Design review of an antibody Fv against a maleylpyruvate isomerase N-terminal domain-containing protein from Actinomycetes

The target sequence, possibly a single domain of the protein: MMIFGPAIDTRPLFPRERRALLDLLGSLDPRDWARPTVCPGWNVHDVVGHVLNDYLRRLSGSRDGHGGAIFVGDETLPAYLARTNEEFVRAIRQCSPQVMIELLAHLGPKLDAL

The starting Fv, with each chain numbered sequentially: VH: QVQLQESGPGLVKPSETLSLTCTVSGGSISSDGDDWGWIRQPPGKGLEWIGSIHYGDGAYYNPSLKSRVTISVDTSKNQFSLKMNSMTAADTAVYYCAREERIIIIGVSAHAFTVFPYWGQGTLVTVSS VL: QSALTQPPSVSGAPGQRVAISCTGSSAKSGAPLVVHWYQQLPRTAPKLLIYGNFKRASGVPDRFSGSQSGTSASLVITGLQPEDEADYFCQSYDFRTKTSVFGTGTKVTVL

Backbone model:
Amino acid sequence: MMIFGPAIDTRPLFPRERRALLDLLGSLDPRDWARPTVCPGWNVHDVVGHVLNDYLRRLSGSRDGHGGAIFVGDETLPAYLARTNEEFVRAIRQCSPQVMIELLAHLGPKLDAL
Amino acid sequence: QVQLQESGPGLVKPSETLSLTCTVSGGSISSDGDDWGWIRQPPGKGLEWIGSIHYGDGAYYNPSLKSRVTISVDTSKNQFSLKMNSMTAADTAVYYCAREERIIIIGVSAHAFTVFPYWGQGTLVTVSS
Amino acid sequence: QSALTQPPSVSGAPGQRVAISCTGSSAKSGAPLVVHWYQQLPRTAPKLLIYGNFKRASGVPDRFSGSQSGTSASLVITGLQPEDEADYFCQSYDFRTKTSVFGTGTKVTVL
Repeated sequence: MMIFGPAIDTRPLFPRERRALLDLLGSLDPRDWARPTVCPGWNVHDVVGHVLNDYLRRLSGSRDGHGGAIFVGDETLPAYLARTNEEFVRAIRQCSPQVMIELLAHLGPKLDAL
Repeated sequence: QVQLQESGPGLVKPSETLSLTCTVSGGSISSDGDDWGWIRQPPGKGLEWIGSIHYGDGAYYNPSLKSRVTISVDTSKNQFSLKMNSMTAADTAVYYCAREERIIIIGVSAHAFTVFPYWGQGTLVTVSS
Repeated sequence: QSALTQPPSVSGAPGQRVAISCTGSSAKSGAPLVVHWYQQLPRTAPKLLIYGNFKRASGVPDRFSGSQSGTSASLVITGLQPEDEADYFCQSYDFRTKTSVFGTGTKVTVL
């Protein structure tokens, strides 16, 4: 039996689900953040970073009307999303789990107002 | 493939300390992803989790036993150990060592759980004078 | 600490369906119960059957399945066979307290 990490579901969470997520993240040991997940190449830290990216994209795009990263070459929509998601995940590796938790908690209520 | 084997005395006198060792083969006890646990079963009765350890993060214990239990790791021998003080007849049981897997689910229903997919054969410890 | 209660025994004839309940003693957080199920044949170590309420471990026949409702979970055995005669335990984990708890155990008898 091999369940190696979180299910991949990046849809916006209702307030109750977000509180459960924040409680879980606050309970993790430092080593838990490095655990692999079902997403190849992404550990727990990376998946949480991806959730944060979704918060940022929805606020920046849907609320503020800001255009995202541009398409390069002839890339398809799936390729564009894969590239930009990976870019963000790699960049956010420099942020601590605590900072990511604080940002999710801060931005979550703003998402609820949309 | 990871294998676990318990070793230690089969007989302990009342009030004395039990000391058991679990030898791990086919894997490393210092692997970051793994926790290692002790579970016991009195004859004809159910299973009781005693405690668990991660070599880097330390041990955590069943609250009902915490005051008299110590779990430790010897990475040089690829072993982890159980020490239980003040043994009584009620502590007579088969003692199992096991490897734990922690599973963390992130998403709509964020949750974490621990499961024991790999067990040793068990060793009977009798507390008798 | 939370307790997991199981019936002491259940029985069925070959080919029948049996169900084993695992009930939490209290619903403190309101979170659904998540349990794992182990089979213990006579004189052997427990063997993982079902994890996360529903998922079969590798090599476990599909006649074993799990379900969950509220503060209760169940192991269901369909097409009961003589080799299914064993003790069955549920187990849960509280990530907030880092505590694992096993259920009281159920003996399955094949008639």

All structures and binding outcomes here come from computational prediction, and none has been measured.

Trial 1, H:D35N+H:A112T+L:Y51R, is predicted to weaken binding greatly. (H: and L: mark the binder's heavy and light chains; residues without a prefix are the target's.) In the starting design, H:Asp35 in CDR-H1 forms a salt bridge with Arg31, H:Ala112 in CDR-H3 grazes Leu24, and the framework residue L:Tyr51 makes no lasting contact. The variant cannot be placed reliably on the target. Neutralizing the aspartate is a plausible cause, but the edits cannot be separated.

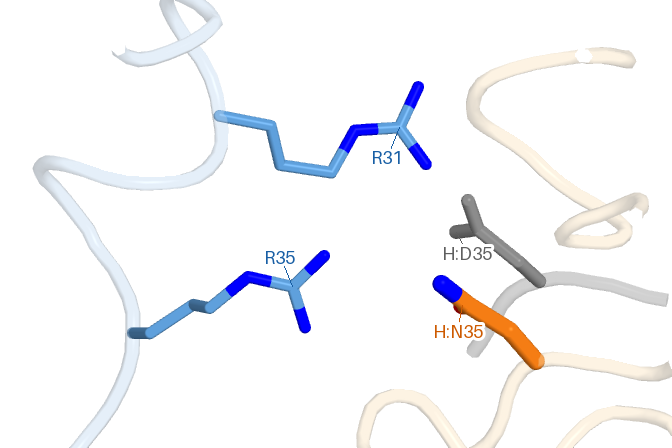
H:D35N near Arg31 and Arg35, with the old side chain in gray, the new one in orange and target residues in blue. These views use one predicted model apiece and draw its polar contacts as dashes; the description keeps to bonds found in a majority of the models.

Trial 2, H:R102F, leaves predicted binding about the same, so the starting design remains the incumbent. H:Arg102 in CDR-H3 forms salt bridges with Asp29 and Asp32, but also lies near the positive Arg31 and Arg35. Phenylalanine keeps only the packing on Arg35. As the binder shifts, H:Tyr60 hydrogen-bonds to Asp29, and H:Ile104 leaves Asp32 to pack on Leu24 and Val44. Less repulsion and better hydrophobic contact may offset the lost salt bridges.

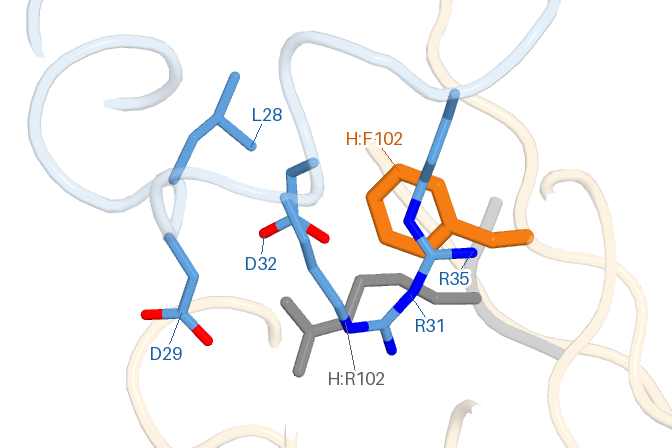
H:R102F among Asp29, Arg31, Asp32 and Arg35.

In trial 3, H:I104V+L:Y51F, the modelled interface deteriorates sharply. H:Ile104 in CDR-H3 rests on Leu28 and Asp32 in the incumbent, whereas the variant finds no dependable binding position. Valine may be too short to reach that surface. However, L:Tyr51 has now changed in both failed variants, so an indirect role for it is also possible.

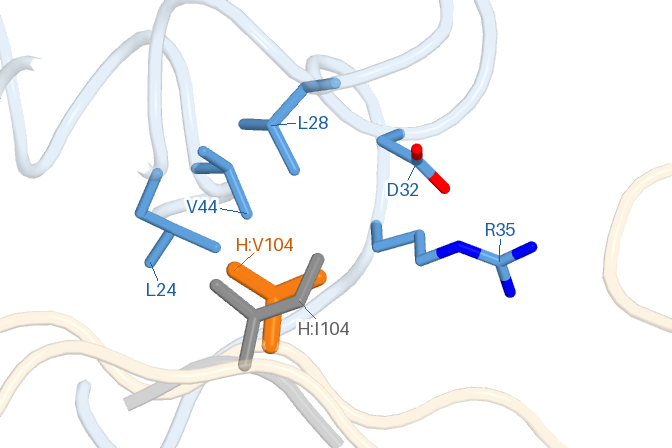
H:I104V near Leu24, Leu28, Asp32 and Val44.

Trial 4, H:V108P, is predicted to strengthen binding and becomes the incumbent. Proline packs against the helical Glu17 just as valine does, and a shift in the binder's position takes H:Arg102 out of packing contact with Asp32. These contacts do not explain the gain. Proline restricts the backbone, and may hold the long CDR-H3 in a shape that suits the target.

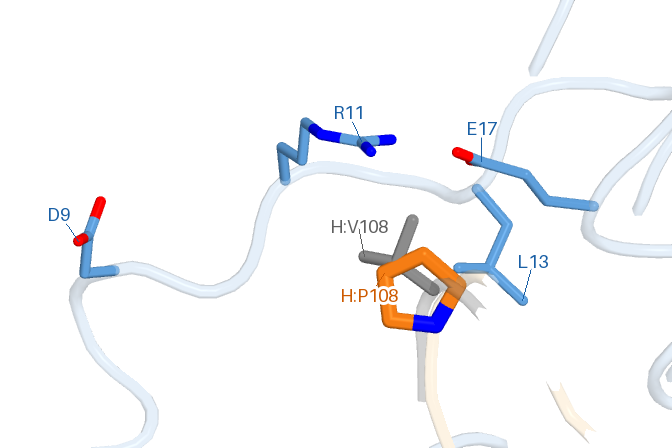
H:V108P beside Leu13 and Glu17.

With H:D35V+H:I106E, trial 5 brings a large predicted loss of binding. The incumbent has the H:Asp35 salt bridge to Arg31, and its H:Ile106 in CDR-H3 lies against Met2 and Val47. The variant yields no trustworthy complex. Either edit could be responsible, since one removes a complementary charge and the other puts a carboxylate against nonpolar side chains, where shedding its water would be costly.

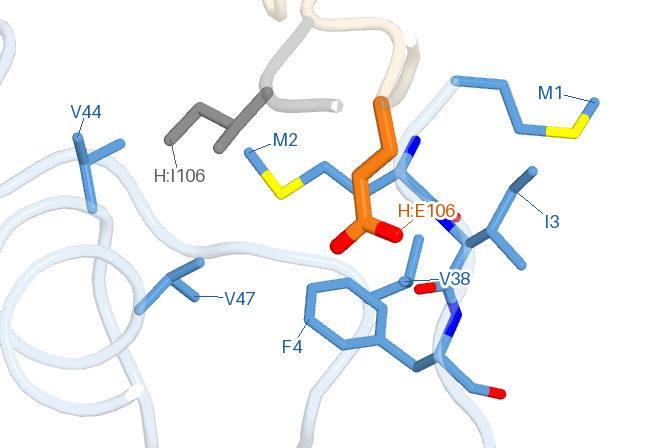
H:I106E near Met2, Val44 and Val47, with the variant laid onto the earlier design's pose.

Trial 6, H:I104N, makes the modelled interface much worse. The isoleucine's packing on Leu28 and Asp32 gives way to a binder with no well-defined placement. Asparagine is not much smaller than isoleucine, but its polar amide is a poor partner for leucine. This edit stands alone and, with the valine variant, suggests that the position needs both hydrophobicity and reach.

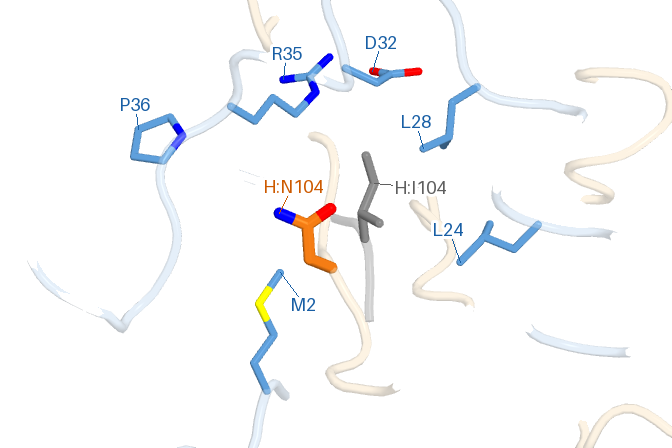
H:I104N near Leu24, Leu28 and Asp32, with the variant laid onto the earlier design's pose.

In trial 7, H:Y60D+H:A110S, the modelled interface improves, and both edits are carried forward. H:Ser110 in CDR-H3 keeps alanine's packing on Leu21 and Leu24. In CDR-H2, a tyrosine with no persistent contact becomes an aspartate close to Asp29, an apparently unfavorable pairing. The gains appear elsewhere: H:Asp57 packs on Asp29 and hydrogen-bonds to the backbone of Arg31, while L:Lys98 hydrogen-bonds to the backbone of Ser27. A closer fit along this stretch may be the reason, though neither edit can be credited alone.

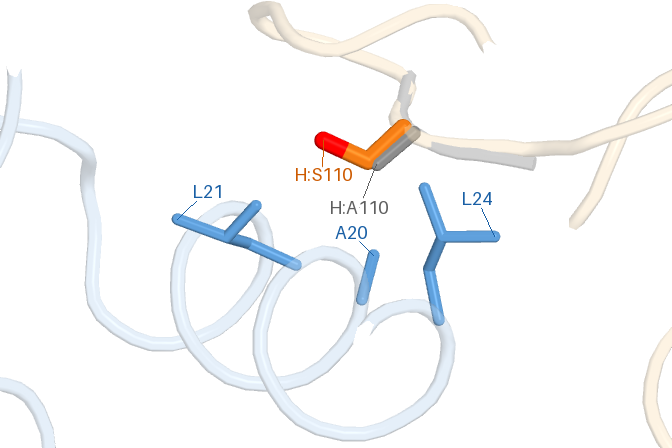
H:A110S beside Ala20, Leu21 and Leu24.

Trial 8, H:R102G, weakens predicted binding severely. Glycine gives up the salt bridges to Asp29 and Asp32 and only brushes Arg35, on which the arginine packs. The binder moves, and H:Asp57 stops packing on Asp29. Phenylalanine loses the same charge without harm in trial 2, so the likelier problem is missing bulk, perhaps with added loop flexibility.

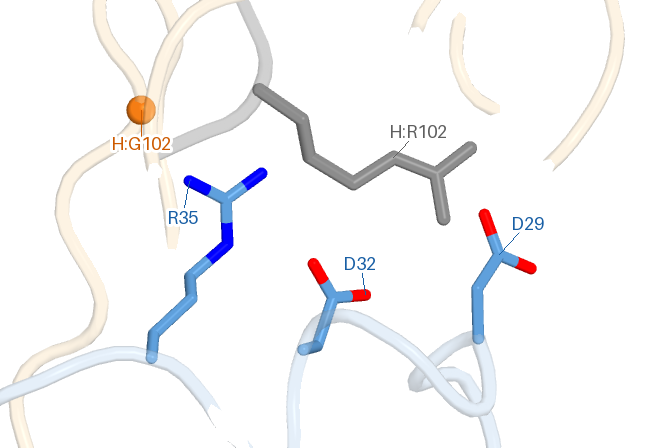
H:R102G near Asp29, Asp32 and Arg35.

Trial 9, H:R102F+L:A31D+L:K98R, is predicted to strengthen binding, and the variant takes over as incumbent. H:Phe102 replaces arginine's mixed charge interactions with packing on Asp32 and Arg35. In CDR-L3, L:Lys98 forms a salt bridge with Asp29 and a hydrogen bond to the Ser27 backbone. L:Arg98 instead pairs with Asp32 and packs on Asp29 and Arg31, despite the positive charges of Arg31 and Arg35 nearby. L:Asp31 in CDR-L1 approaches the like-charged Asp23, where alanine makes no regular contact.

The binder also resettles. H:Ile104 gains Leu24 and L:Arg96 packs on Ser27, while H:Asp57 withdraws from Asp29 and H:Gly33 loses its backbone hydrogen bond to Arg35. Since H:R102F alone is neutral on the starting design, the benefit may lie in the combination, with the light chain taking over the pairing with Asp32.

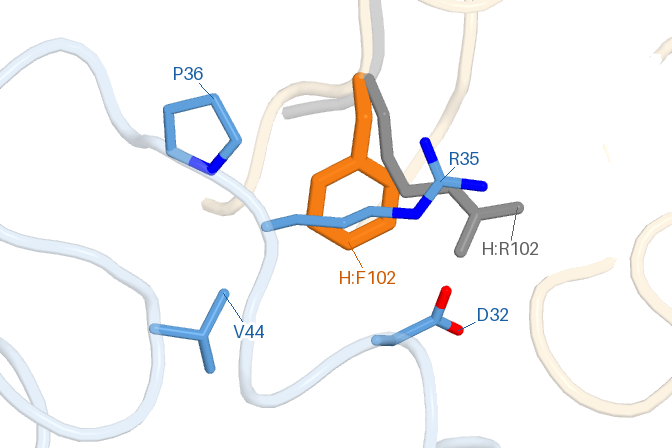
H:R102F among Asp32, Arg35, Pro36 and Val44, with the old binder laid onto the new pose.

In trial 10, H:G58S, the modelled interface deteriorates. The CDR-H2 glycine has no consistent contact, whereas serine packs on Arg31 and hydrogen-bonds to it through the backbone. The binder shifts, bringing H:His54 onto Arg31 and H:Ser110 onto Leu24, but H:Ile104 exchanges Leu24 for Leu28 and L:Arg96 comes off Ser27. The new contacts seem not to repay the altered seating on the target's helix.

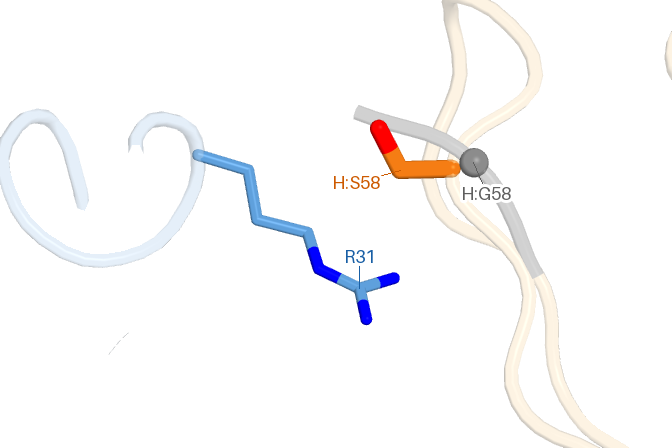
H:G58S beside Arg31, with the old binder laid onto the new pose.

Trial 11, L:Y93F, is predicted to weaken binding substantially. L:Tyr93 in CDR-L3 only skims Asp32, and phenylalanine loses even that. In the shifted complex H:His54 gains Arg31, but H:Ile104 leaves Leu24 and L:Arg96 leaves Ser27. So faint a contact hardly explains the size of the loss. The hydroxyl may help position the neighboring loops or suit the polar surroundings of Asp32.

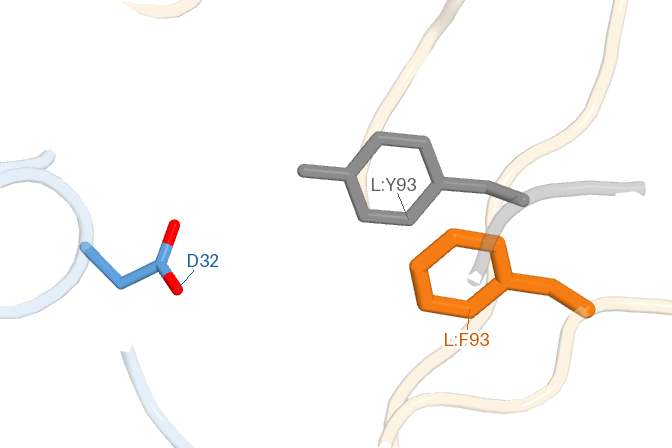
L:Y93F near Asp32.

For trial 12, H:F102Y, the modelled interface is far poorer. Tyrosine packs on Asp32 and Arg35 as phenylalanine does, yet the binder moves, H:Ile104 loses Leu24 and Val44, and L:Arg96 loses Ser27. The added hydroxyl may not fit at the end of the ring, prying the neighboring hydrophobic contact apart. Bulk alone is apparently insufficient here.

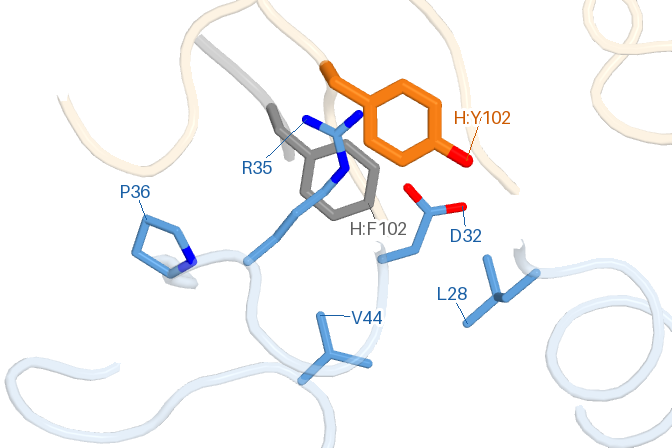
H:F102Y among Leu28, Asp32, Arg35 and Val44.

Trial 13, H:G33A+L:L33F+L:F95R, lowers predicted binding. H:Ala33 turns glycine's glancing touch on Pro36 into packing, and L:Phe33, like the leucine it replaces, makes no stable target contact. L:Phe95 in CDR-L3 covers Leu24 and Ser27; arginine keeps Leu24, hydrogen-bonds to Ser27 and adds a salt bridge to Asp23. Although H:His54 gains Arg31, H:Ile104 again slips from Leu24 to Leu28 and L:Arg96 loses Ser27. An aromatic ring may suit this helix face better, but the edit is not isolated.

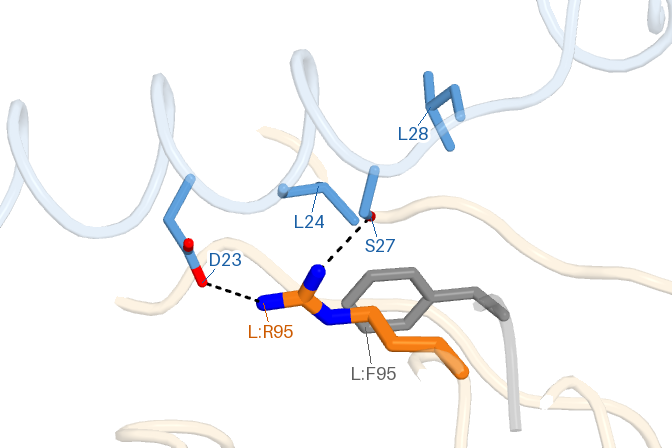
L:F95R beside Asp23, Leu24 and Ser27.

Trial 14, H:D32N, makes no appreciable difference to predicted binding and is not kept. The CDR-H1 aspartate just reaches Pro36, and asparagine packs against it with no changes elsewhere. This looks like a peripheral position whose charge matters little.

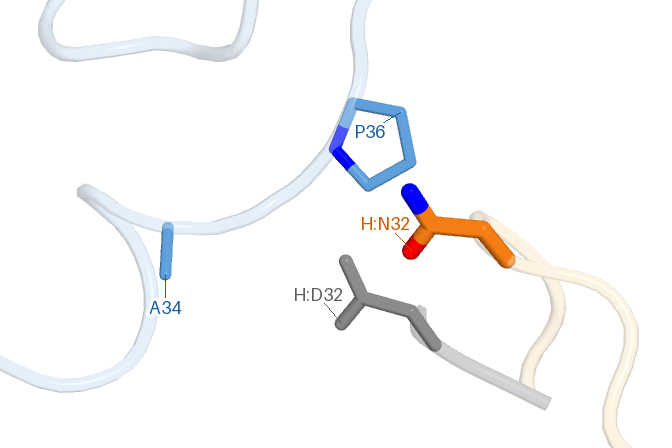
H:D32N near Ala34 and Pro36.

In trial 15, H:D32N+H:F116I+L:F95R, the modelled interface deteriorates badly. H:Asn32 hydrogen-bonds to the backbone of Ala34, and L:Arg95 repeats its contacts with Asp23, Leu24 and Ser27. Once more H:Ile104 moves from Leu24 to Leu28 and L:Arg96 loses Ser27. Neither H:Phe116 nor its replacement holds a target contact, but the ring may support the base of CDR-H3. With H:D32N neutral alone, suspicion falls on the other two edits.

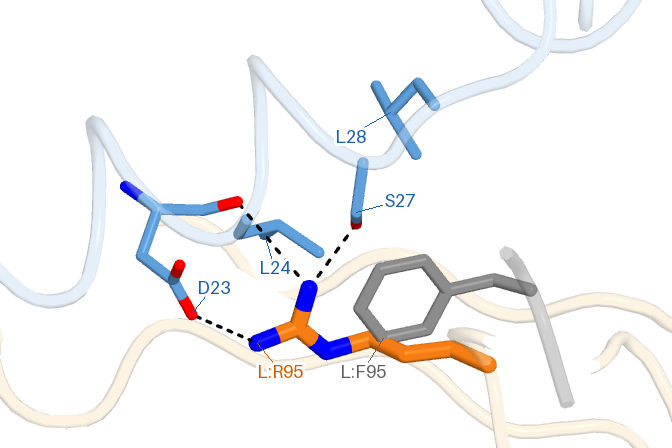
L:F95R near Asp23, Leu24, Ser27 and Leu28.

Trial 16, H:S31N+H:D32N+H:G58S, is predicted to weaken binding. H:Asn31, like the serine before it, does not engage the target. H:Asn32 lightly brushes Ala34, Arg35 and Pro36, and H:Ser58 only grazes Arg31. H:Ile104 trades Leu24 for Leu28 and L:Arg96 loses Ser27, as in trial 10, so H:G58S could account for the decline by itself.

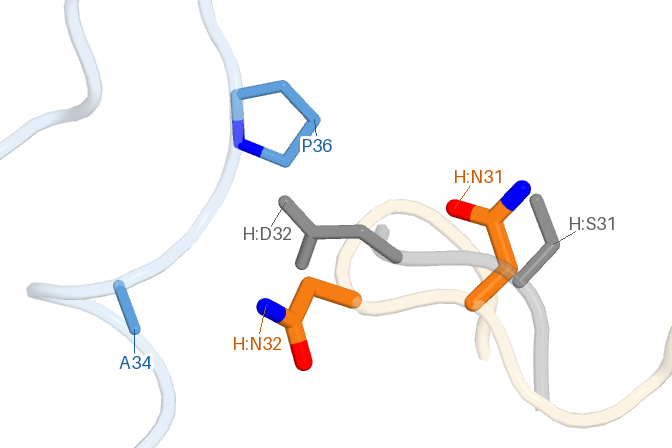
H:D32N and H:S31N near Ala34 and Pro36, with the old binder laid onto the new pose.

Trial 17, H:D32N+H:A112M, produces a steep fall in predicted binding. H:Asn32 stays at the fringe, by Ala34 and Pro36. H:Ala112 makes slight contact with Leu24 and Leu28, whereas methionine packs on Leu28. H:Gly58 gains a backbone hydrogen bond to Arg31 and H:Phe102 reaches Val44, but L:Arg96 loses Ser27 and L:Arg98 stops packing on Asp29. Given trial 14, methionine is the likely cause, perhaps by wedging CDR-L3 away from the target.

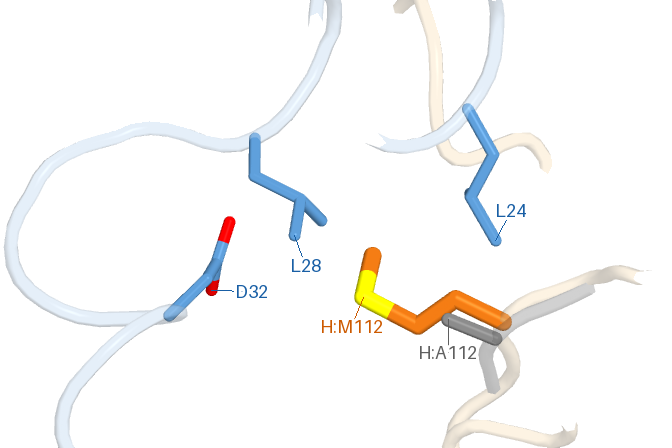
H:A112M beside Leu24, Leu28 and Asp32.

The best design overall is that of trial 9, carrying H:Y60D+H:R102F+H:V108P+H:A110S+L:A31D+L:K98R. Its interface is modelled with confidence, and it is predicted to bind far better than the starting Fv.

Its sequence: VH: QVQLQESGPGLVKPSETLSLTCTVSGGSISSDGDDWGWIRQPPGKGLEWIGSIHYGDGADYNPSLKSRVTISVDTSKNQFSLKMNSMTAADTAVYYCAREEFIIIIGPSSHAFTVFPYWGQGTLVTVSS VL: QSALTQPPSVSGAPGQRVAISCTGSSAKSGDPLVVHWYQQLPRTAPKLLIYGNFKRASGVPDRFSGSQSGTSASLVITGLQPEDEADYFCQSYDFRTRTSVFGTGTKVTVL

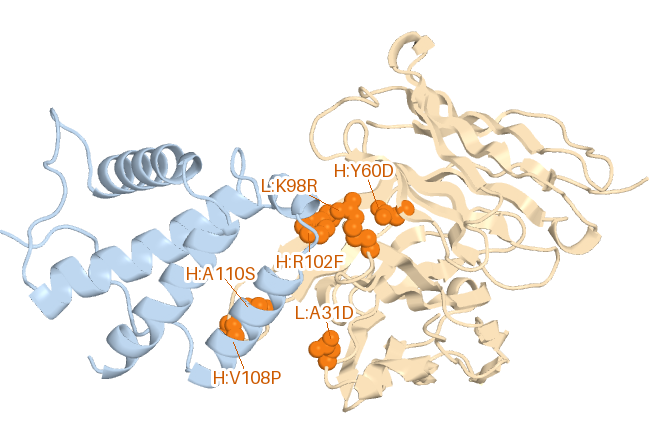
The whole final complex, with the target in pale blue, the binder in pale orange and side chains that differ from the start as orange spheres.

Against this target, the predictions favor a largely hydrophobic CDR-H3 laid across the helices. H:Ile104 meets Leu24 and Val44, H:Ile106 and the small H:Ser110 meet Leu21, and H:Pro108 sits at Glu17. H:Phe102 supplies a nonpolar ring against Asp32 and Arg35, while L:Phe95 covers Leu24 and Ser27. Around this core they favor complementary charges: H:Asp35 with Arg35, H:Asp60 with Arg31, L:Arg96 with Asp23 and L:Arg98 with Asp32. H:Asp57 adds packing and a backbone hydrogen bond at Arg31. Several of these preferences rest on contacts or combined edits, without an isolated test.

The predictions also favor keeping H:Gly58 and H:Ala112 small and retaining the hydroxyl of L:Tyr93. They disfavor asparagine in place of H:Ile104 and glycine or tyrosine in place of H:Phe102, and, less certainly, shortening H:Ile104, charging H:Ile106 or L:Phe95, or neutralizing H:Asp35. Extra hydrogen bonds and salt bridges do not improve the modelled interface when they come with H:Ile104 leaving Leu24 or L:Arg96 leaving Ser27, so the favored designs preserve that seating on the helix.